The surface covered by this binder is a mostly helical face of a ChlI/MoxR AAA lid domain-containing protein, where nonpolar side chains lie among charged ones. The binder is a helical miniprotein of 70 residues. Every structure and every shift in binding described here comes from computation, with no measurement to confirm it.

Target sequence: MFKMSVGYPDRADEVEILNRRIARKKDAVDVEVITDPARVVAMQQAIEDVYVDPAVRLYMVEVVSRTREDPRVLVGSSPRGSQALLKTGRAAAAMRGRDFVTPDDVKSIAELALAHRLILKPEHQIKGLEPGEVIQDVLRQVPVPTV

Starting binder: SARLVRRGTRELKKEFPDYSFDDLDILFVVMLFPYREYFGGRLSEDELAKKATAAVVDGLRNEPGFKNIL

Here is the predicted structure of the unmutated complex.
């Protein structure tokens, strides 16, 4: 439920609240079905069939490799980070109704998939640098492939 | 974030000591992503992590094909 402002919404606002609730209820059912482990298993074959263009695979590898080259990083992501991007990226594409991964899919899950795999240099940790900021910087630096 | 994924994975490791941390973090992220996409404006990060953790536990215990995501 969206927060309610002080006072009463006007008629148009009240209808919009109802429309969002109807749409949300439909979306909630679809999302919970998709996120249920049994549903994820039922979609597993579709996830395995999601196409990943060679250029997008190289993009995943380059993003991970750049975490090892960043001067603020003590220990970057291992090659298993590329496998994590692949698996989570294919799942994201499938849940969005596509049978191929885009660079935007990779960007959308990269922080979740990689940030915990980085160890920052102590001088940057003390200054409050977060691994997620490094991931976002890497994503801005790595050329985005045309697909 | 990194802290959220580490915490969720650590909890999963207690329940599934035979799985590697790398495998458990992939399963956690796969379940967390849709919850965060749908519920991110309505639930706290801790609540989302709790849902994702519970989903991974349920999948590994009750759905034989769930681990094939790995």

Each mutant is built from, and compared with, the best design so far, called the parent sequence. Edited residues always belong to the binder.

Can you tell whether Val29Ile + Tyr38Arg + Asp58Ser + Gly65Asp improves or worsens binding? On helix 2, Val29 touches target Thr88 and Leu112, and Tyr38 target Val31. Asp58 sits by target Pro37 and the like-charged Asp36, while Gly65 grazes target Val41 and Gln44.

Prediction: Neither; it looks neutral, and the parent sequence stays. Ile29 also reaches target Ala113, Arg38 loses contact, and Ser58 and Asp65 only skim the surface. Small gains and losses may cancel.

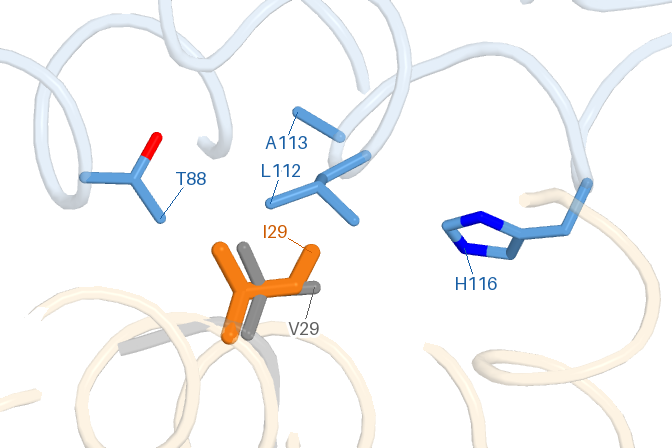
Val29Ile beside target Thr88, Leu112, Ala113 and His116, with the old side chain gray, the new one orange and the target's residues blue. Throughout, dashed lines are the polar contacts of just the one model drawn; some don't hold up in repeat predictions, and the text doesn't count them.

What is your verdict on Val5Tyr + Glu37Asp + Arg42Glu + Asn68Gln: a help, a hindrance, or neither? Val5, on helix 1, rests against target His116. Glu37 forms a salt bridge with target Arg96, Asn68 touches target Gln44, and the loop residue Arg42 has no regular partner.

Prediction: A large hindrance. The binder shifts, Tyr5 lies against target Leu112 instead, and Gln68 only brushes Gln44. Asp37 keeps its salt bridge, so the bulky ring at position 5 is a plausible cause.

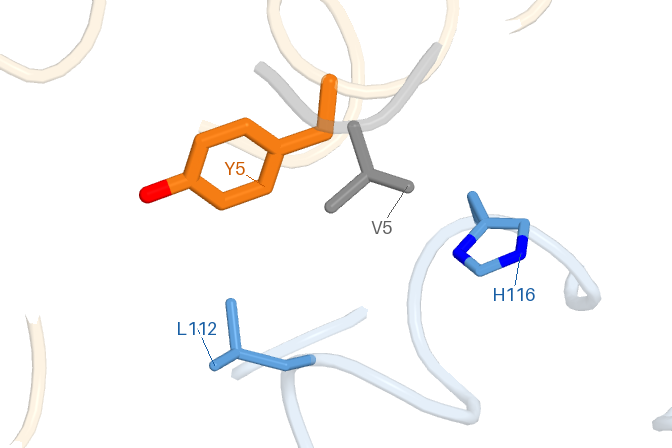
Val5Tyr beside target Leu112 and His116.

Does Val5Tyr + Asp25Gln + Met31His + Leu70Glu make a better binder? Val5 touches target His116. Asp25, on helix 2, hydrogen-bonds to that histidine and pairs with target Arg117. Met31 touches target Val40, and Leu70 makes a backbone hydrogen bond to target Lys87.

Prediction: No, a much worse one. The mutant cannot be placed reliably on the target, so its contacts are unknown. Removing the charge at 25 and putting polar histidine beside a valine could both add to any cost of Tyr5.

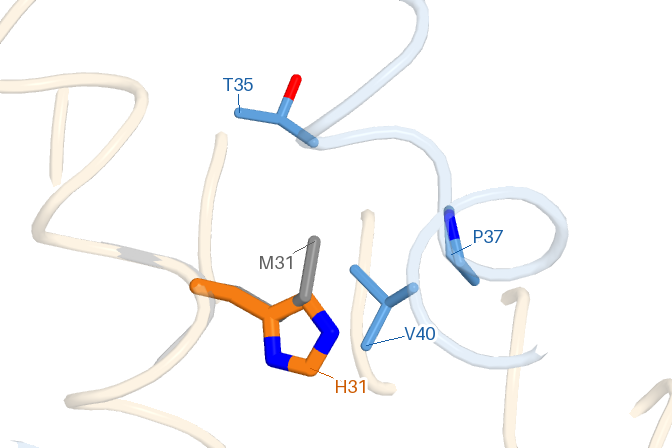
Met31His near target Thr35, Pro37 and Val40, with the mutant laid onto the parent's pose.

Does Val29Ile + Leu32Phe + Arg42Glu + Glu63Asn improve or worsen binding? Val29 meets target Thr88 and Leu112, which Leu32 just reaches. Arg42 has no partner, and Glu63 lies in a loop over target Pro37, Ala38 and Val41.

Prediction: It worsens it. Ile29 keeps the same neighbors, and Asn63 retains only Ala38. Phe32 settles against Leu112 while binder Arg36 loses it, so the larger ring may merely displace an existing contact.

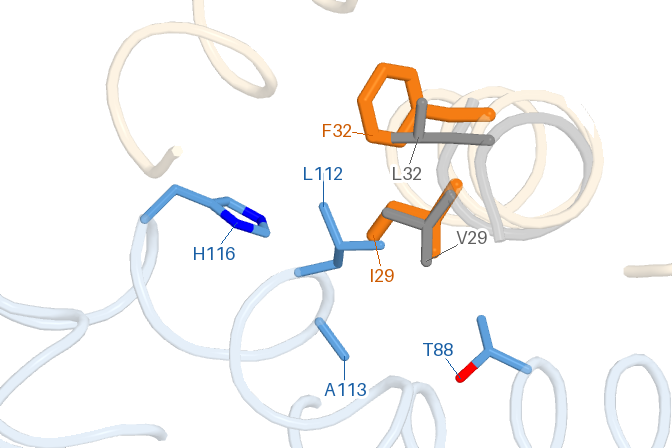
Val29Ile and Leu32Phe beside target Thr88, Leu112, Ala113 and His116.

Is Ala2Tyr + Asp25Glu + Tyr38Arg + Asn68Asp a help, a hindrance, or neither? Ala2, on helix 1, touches target Ala115 and His116, and Asp25 engages target His116 and Arg117. Tyr38 meets target Val31, and Asn68 target Gln44.

Prediction: A hindrance. Tyr2 adds target Pro131, Glu25 and Asp68 keep their partners, and Arg38 has none. These contacts do not explain the decline, though the longer acid at 25 might fit less comfortably.

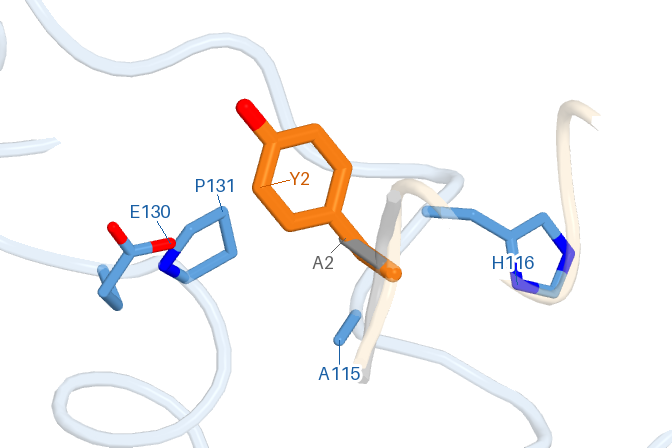
Ala2Tyr near target Ala115, His116, Glu130 and Pro131.

Does Ser1Val + Val30Thr + Arg36His + Glu37Ser make this a better binder? Ser1 grazes target Glu111 and Leu112. Along helix 2, Val30 sits against target Thr88 and Ala91, Arg36 touches target Leu112, and Glu37 pairs with target Arg96.

Prediction: No, a worse one. Val1 makes closer contact and His36 keeps Leu112, but Thr30 loosens. The Arg96 salt bridge disappears, as does one between binder Asp23 and target Arg80. Lost charge pairing and a hydroxyl in place of a methyl at 30 probably outweigh the gain.

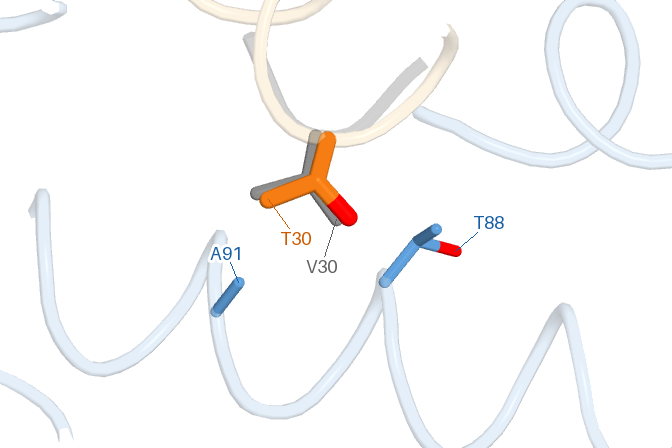
Val30Thr beside target Thr88 and Ala91.

Can you tell whether Val5Ala + Asp25Met + Ile26Leu + Glu37Lys improves or worsens binding? Val5 and Asp25 both meet target His116, and Ile26 lies against target Ala84 and Lys87. Asp25 and Glu37 pair with target Arg117 and Arg96, respectively.

Prediction: It worsens it greatly. The binder moves, Ala5 leaves His116, and Leu26 keeps only Lys87. Met25 still touches His116 but has no hydrogen bond or salt bridge, and Lys37 cannot pair with an arginine. Removing both acids likely costs much of the charge complementarity.

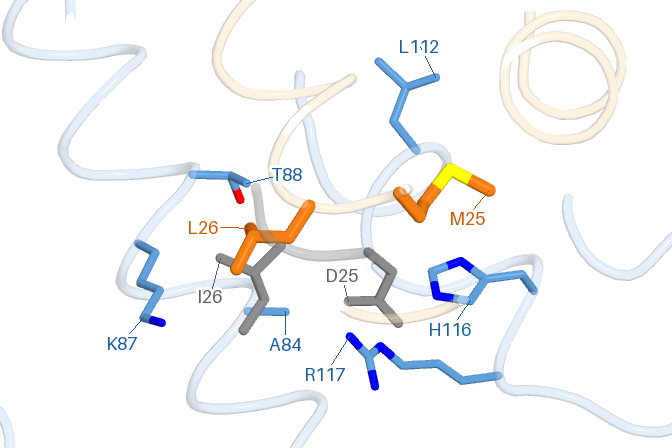
Ile26Leu and Asp25Met among target Ala84, Lys87, Thr88, Leu112, His116 and Arg117.

What is your verdict on Arg6Ala + Ile26Glu + Arg42Ile + Glu63Met? Arg6, on helix 1, leans on target His116, and Ile26 on target Ala84 and Lys87. Arg42 has no partner, while Glu63 covers target Pro37, Ala38 and Val41.

Prediction: A severe hindrance. Ala6 loses contact, and Met63 keeps its neighbors. Glu26 forms salt bridges with target Arg80 and Lys87, but the binder shifts, taking its Val29 and Val30 off target Thr88. The new charge pairs seem a poor exchange for close nonpolar packing.

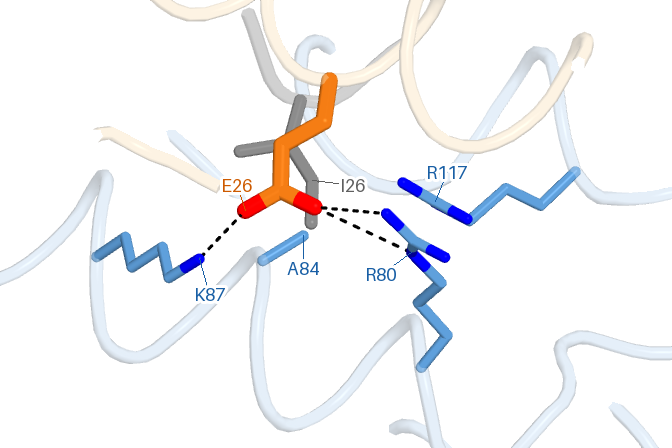
Ile26Glu beside target Arg80, Ala84, Lys87 and Arg117.

Does Glu63Asp alone make a better binder? The glutamate reaches from its loop to target Pro37, Ala38 and Val41.

Prediction: No, it is about the same. The shorter acid loses these contacts, and helix 2 trades some partners as the binder shifts. The contacts at 63 therefore appear dispensable.

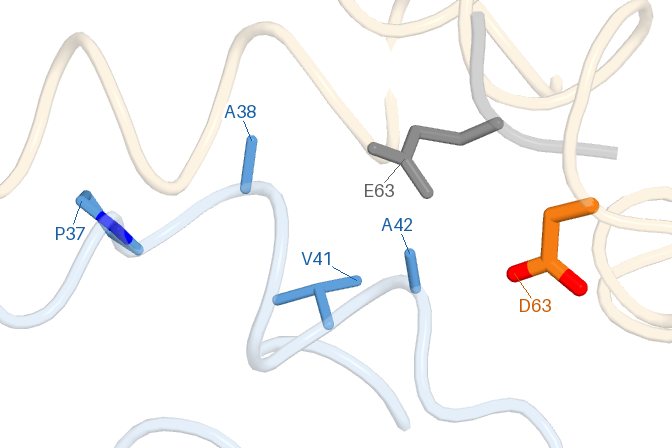
Glu63Asp near target Pro37, Ala38, Val41 and Ala42.

Does Arg6His + Ile26Glu + Phe39Ser + Leu70Gln improve or worsen binding? Arg6 touches target His116, and Ile26 target Ala84 and Lys87. The Leu70 backbone hydrogen-bonds to that lysine, while Phe39 has no lasting contact.

Prediction: It worsens it sharply. His6 hydrogen-bonds to the His116 backbone and Glu26 pairs with Lys87, but Gln70 loses the backbone bond. The binder shifts, and its Val30 again leaves target Thr88 and Ala91. The repetition points toward Glu26, although neither mutant isolates it.

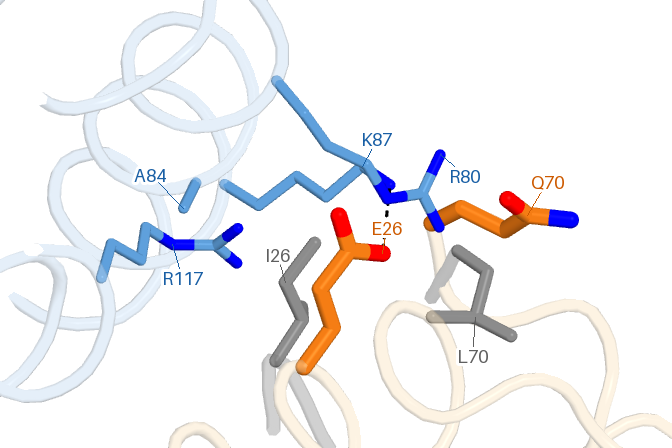
Ile26Glu and Leu70Gln near target Arg80, Ala84, Lys87 and Arg117.

Is Phe33Val + Tyr38Ile + Gly65Leu + Leu70Asn a help, a hindrance, or neither? Phe33, on helix 2, nestles among target Ala92, Met95, Arg96 and Ile109. Tyr38 touches target Val31, Gly65 skims target Val41 and Gln44, and Leu70 bonds to target Lys87.

Prediction: A hindrance. In a shifted pose, Val33 keeps only Ala92 and Ile109, Ile38 finds Met95, and Leu65 and Asn70 have no partners. Valine is probably too small for the space the ring filled.

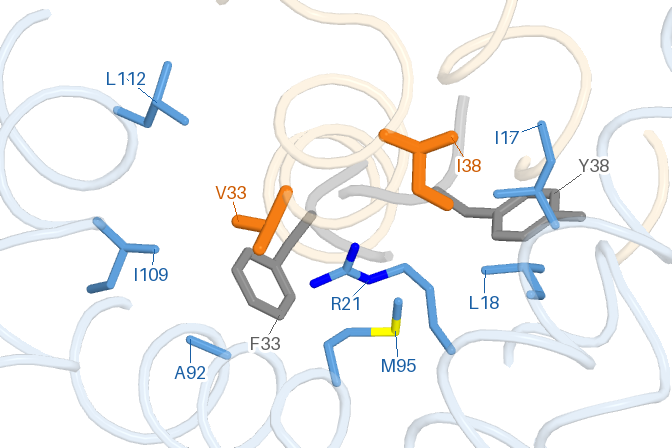
Phe33Val and Tyr38Ile, with target residues including Ala92, Met95, Ile109 and Leu112.

Does Val5Asn + Tyr35Asn + Glu63Asp + Leu70Lys make a better binder? Val5 touches target His116, and Tyr35, on helix 2, target Thr35. Glu63 lies over target Pro37, Ala38 and Val41, and Leu70 bonds to target Lys87.

Prediction: No, a far worse one, with no trustworthy placement on the target. Glu63Asp was neutral alone, so suspicion falls on the other edits, including the polar replacement for Val5 and a lysine introduced near Lys87.

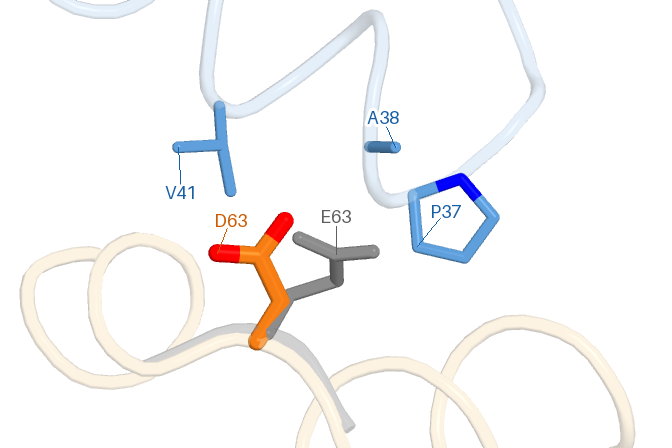
Glu63Asp near target Pro37, Ala38 and Val41, with the mutant laid onto the parent's pose.

Can you tell whether Phe66Lys improves or worsens binding? Phe66, on helix 4, rests against target Val40.

Prediction: It worsens it greatly. Lys66 only brushes target Val41. Elsewhere, binder Phe33 loses target Arg96, and binder Asn68 loses target Gln44. A flexible, charged side chain probably suits this nonpolar patch poorly, and the ring may also support the binder's fold.

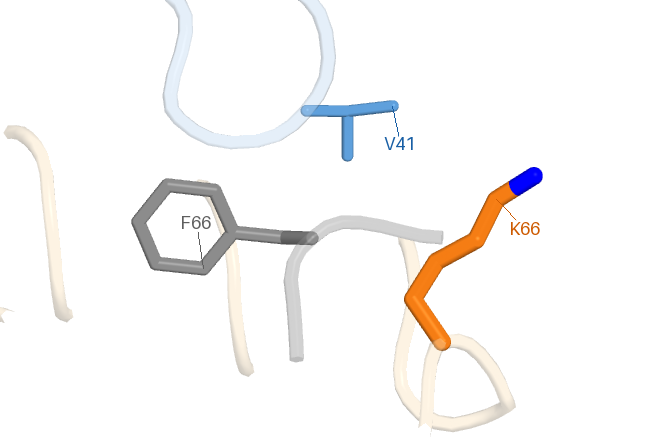
Phe66Lys near target Val41, with the parent laid onto the mutant's pose.

What is your verdict on Asp22Glu + Val29Ile + Tyr35Asp + Tyr38Arg? All lie on helix 2. Asp22 touches target Arg80 and pairs with target Arg117, Val29 meets target Thr88 and Leu112, and Tyr35 and Tyr38 touch target Thr35 and Val31, respectively.

Prediction: A help, and this mutant becomes the parent sequence. Glu22 pairs with Arg80, Ile29 adds target Ala113, Asp35 hydrogen-bonds to the Thr35 backbone, and Arg38 has no partner. Binder Met31 gains target Asp36 and Pro37. The edits at 29 and 38 also appeared in the neutral first mutant, which hints that Glu22 or Asp35 contributes.

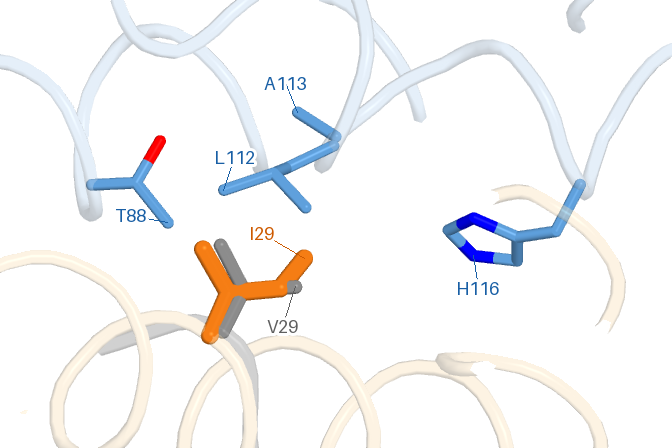
Val29Ile beside target Thr88, Leu112, Ala113 and His116.

Does Val5Leu make this a better binder? In the present parent sequence, Val5 touches both target Leu112 and His116.

Prediction: No, a much worse one. Leu5 retains only His116, and new contacts elsewhere do not compensate. Tyrosine, alanine and asparagine here also accompanied large losses, suggesting that valine's compact, branched shape matters more than being nonpolar alone.

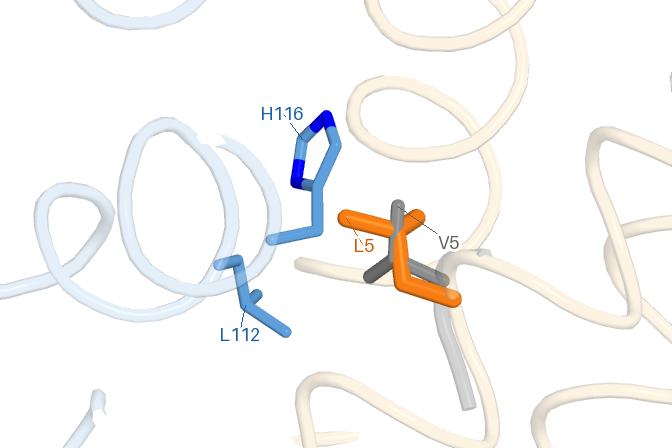
Val5Leu beside target Leu112 and His116.

Does Asp18Glu + Pro34Phe + Asp35Tyr + Lys50Arg improve or worsen binding? Pro34, on helix 2, touches target Met95, and Asp35 bonds to the backbone of target Thr35. Asp18, in a loop, and Lys50, on helix 3, make no lasting contact.

Prediction: It improves it, and all four edits carry forward. Phe34 spans target Asp36, Arg39, Val40 and Met95. The restored Tyr35 hydrogen-bonds to target Asp36, which also pairs with binder Arg38. Glu18 and Arg50 remain without partners. The ring at 34 plausibly covers surface that proline could not reach, though its share of the gain is not isolated.

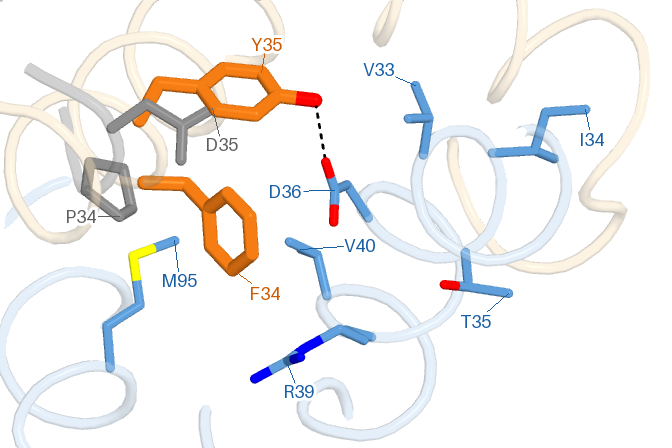
Pro34Phe and Asp35Tyr, with target residues including Thr35, Asp36, Arg39, Val40 and Met95.

Is Phe16Leu a help, a hindrance, or neither? Phe16 sits in a loop and has no regular contact with the target.

Prediction: A help, and the edit joins the parent sequence. Leu16 has no target partner either, so contacts do not explain the gain. It may reflect packing within the binder.

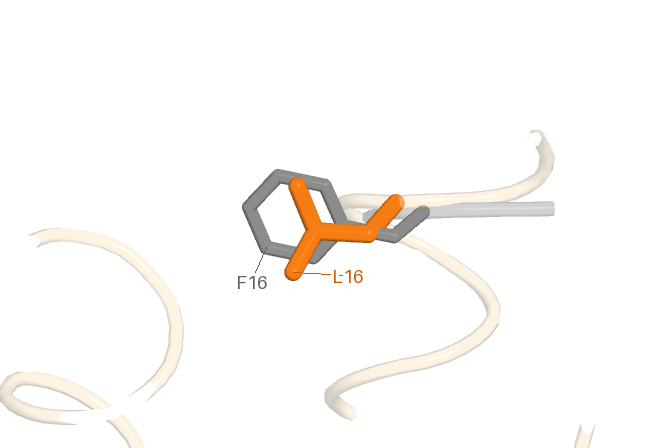
Phe16Leu, with no target residue close enough to be drawn.

Does Glu22Phe + Phe33Ser + Phe34Asn + Glu63Leu make a better binder? Glu22 now pairs with target Arg117, and Glu63 touches target Ala38. Phe33 lies among target Ala92, Met95, Ser108, Ile109 and Leu112, while Phe34 covers target Asp36, Arg39, Val40 and Met95.

Prediction: No, a worse one. Phe22 and Leu63 touch more of the target, but the salt bridge is gone. Ser33 only grazes Ile109 and Leu112, and Asn34 keeps just Met95. Contacts added at the edges apparently cannot replace the central rings.

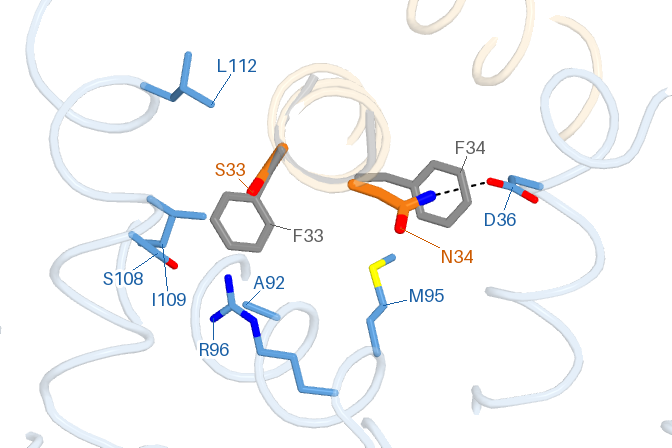
Phe34Asn and Phe33Ser, with target residues including Asp36, Ala92, Met95, Ile109 and Leu112.

Can you tell whether Asp25Tyr improves or worsens binding? Asp25 rests against target His116, hydrogen-bonds to it, and pairs with target Arg117.

Prediction: It worsens it greatly. The binder adopts a different pose, with Tyr25 against target Thr88, Ile109 and Leu112. The short acid probably helps fix the binder's position. Glutamine, methionine and even glutamate here also appeared only in poorer mutants.

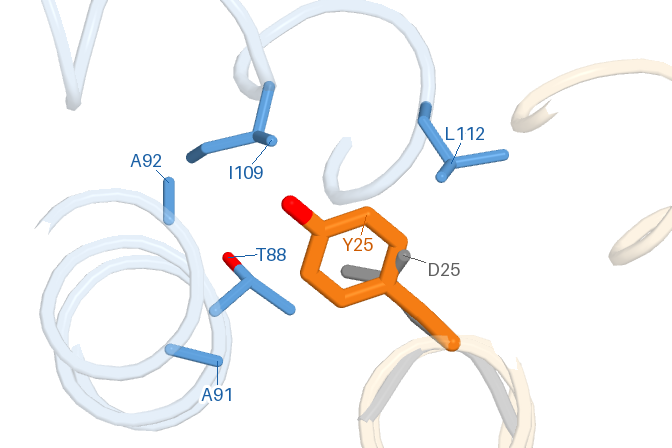
Asp25Tyr near target Thr88, Ala91, Ala92, Ile109 and Leu112, with the parent laid onto the mutant's pose.

The best design overall carries Phe16Leu + Asp18Glu + Asp22Glu + Val29Ile + Pro34Phe + Tyr38Arg + Lys50Arg. It is predicted to bind far better than the starting binder, with a confidently modelled interface.

Final binder: SARLVRRGTRELKKELPEYSFEDLDILFIVMLFFYRERFGGRLSEDELARKATAAVVDGLRNEPGFKNIL

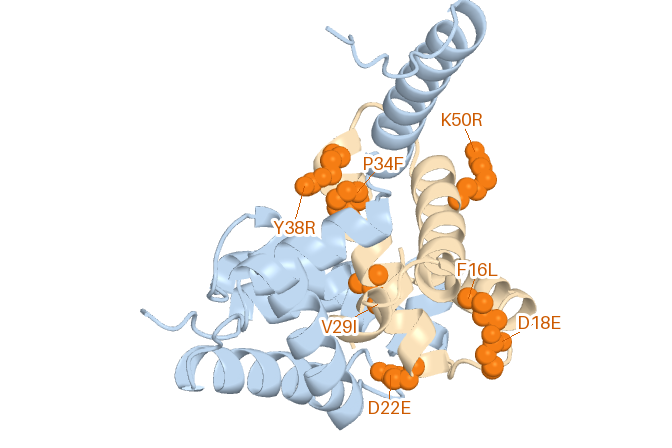
The whole final complex, with the target pale blue, the binder pale orange and the side chains that differ from the start as orange spheres.

Against this target, the predictions favor a nonpolar face on binder helix 2. Branched side chains at Ile26, Ile29 and Val30 cover the surface around target Ala84, Thr88, Ala91 and Leu112. Large rings at Phe33 and Phe34 flank target Met95, one reaching Ile109 and the other Val40. Binder acids meet the arginines on either side: Glu22 and Asp25 at target Arg117, and Glu37 at target Arg96. Most of these preferences are inferred from combined edits.

Single edits give firmer support to valine at binder position 5 and aspartate at 25, both against target His116, and to phenylalanine at 66, near target Pro37 and Val41. They also favor leucine at 16, away from the interface, while position 63 tolerates a shorter acid.

The predictions argue against resizing Val5, replacing Asp25, shrinking the central rings, or putting charge at binder positions 26 and 66. An added contact or salt bridge is not expected to help if it draws helix 2 away from its close fit.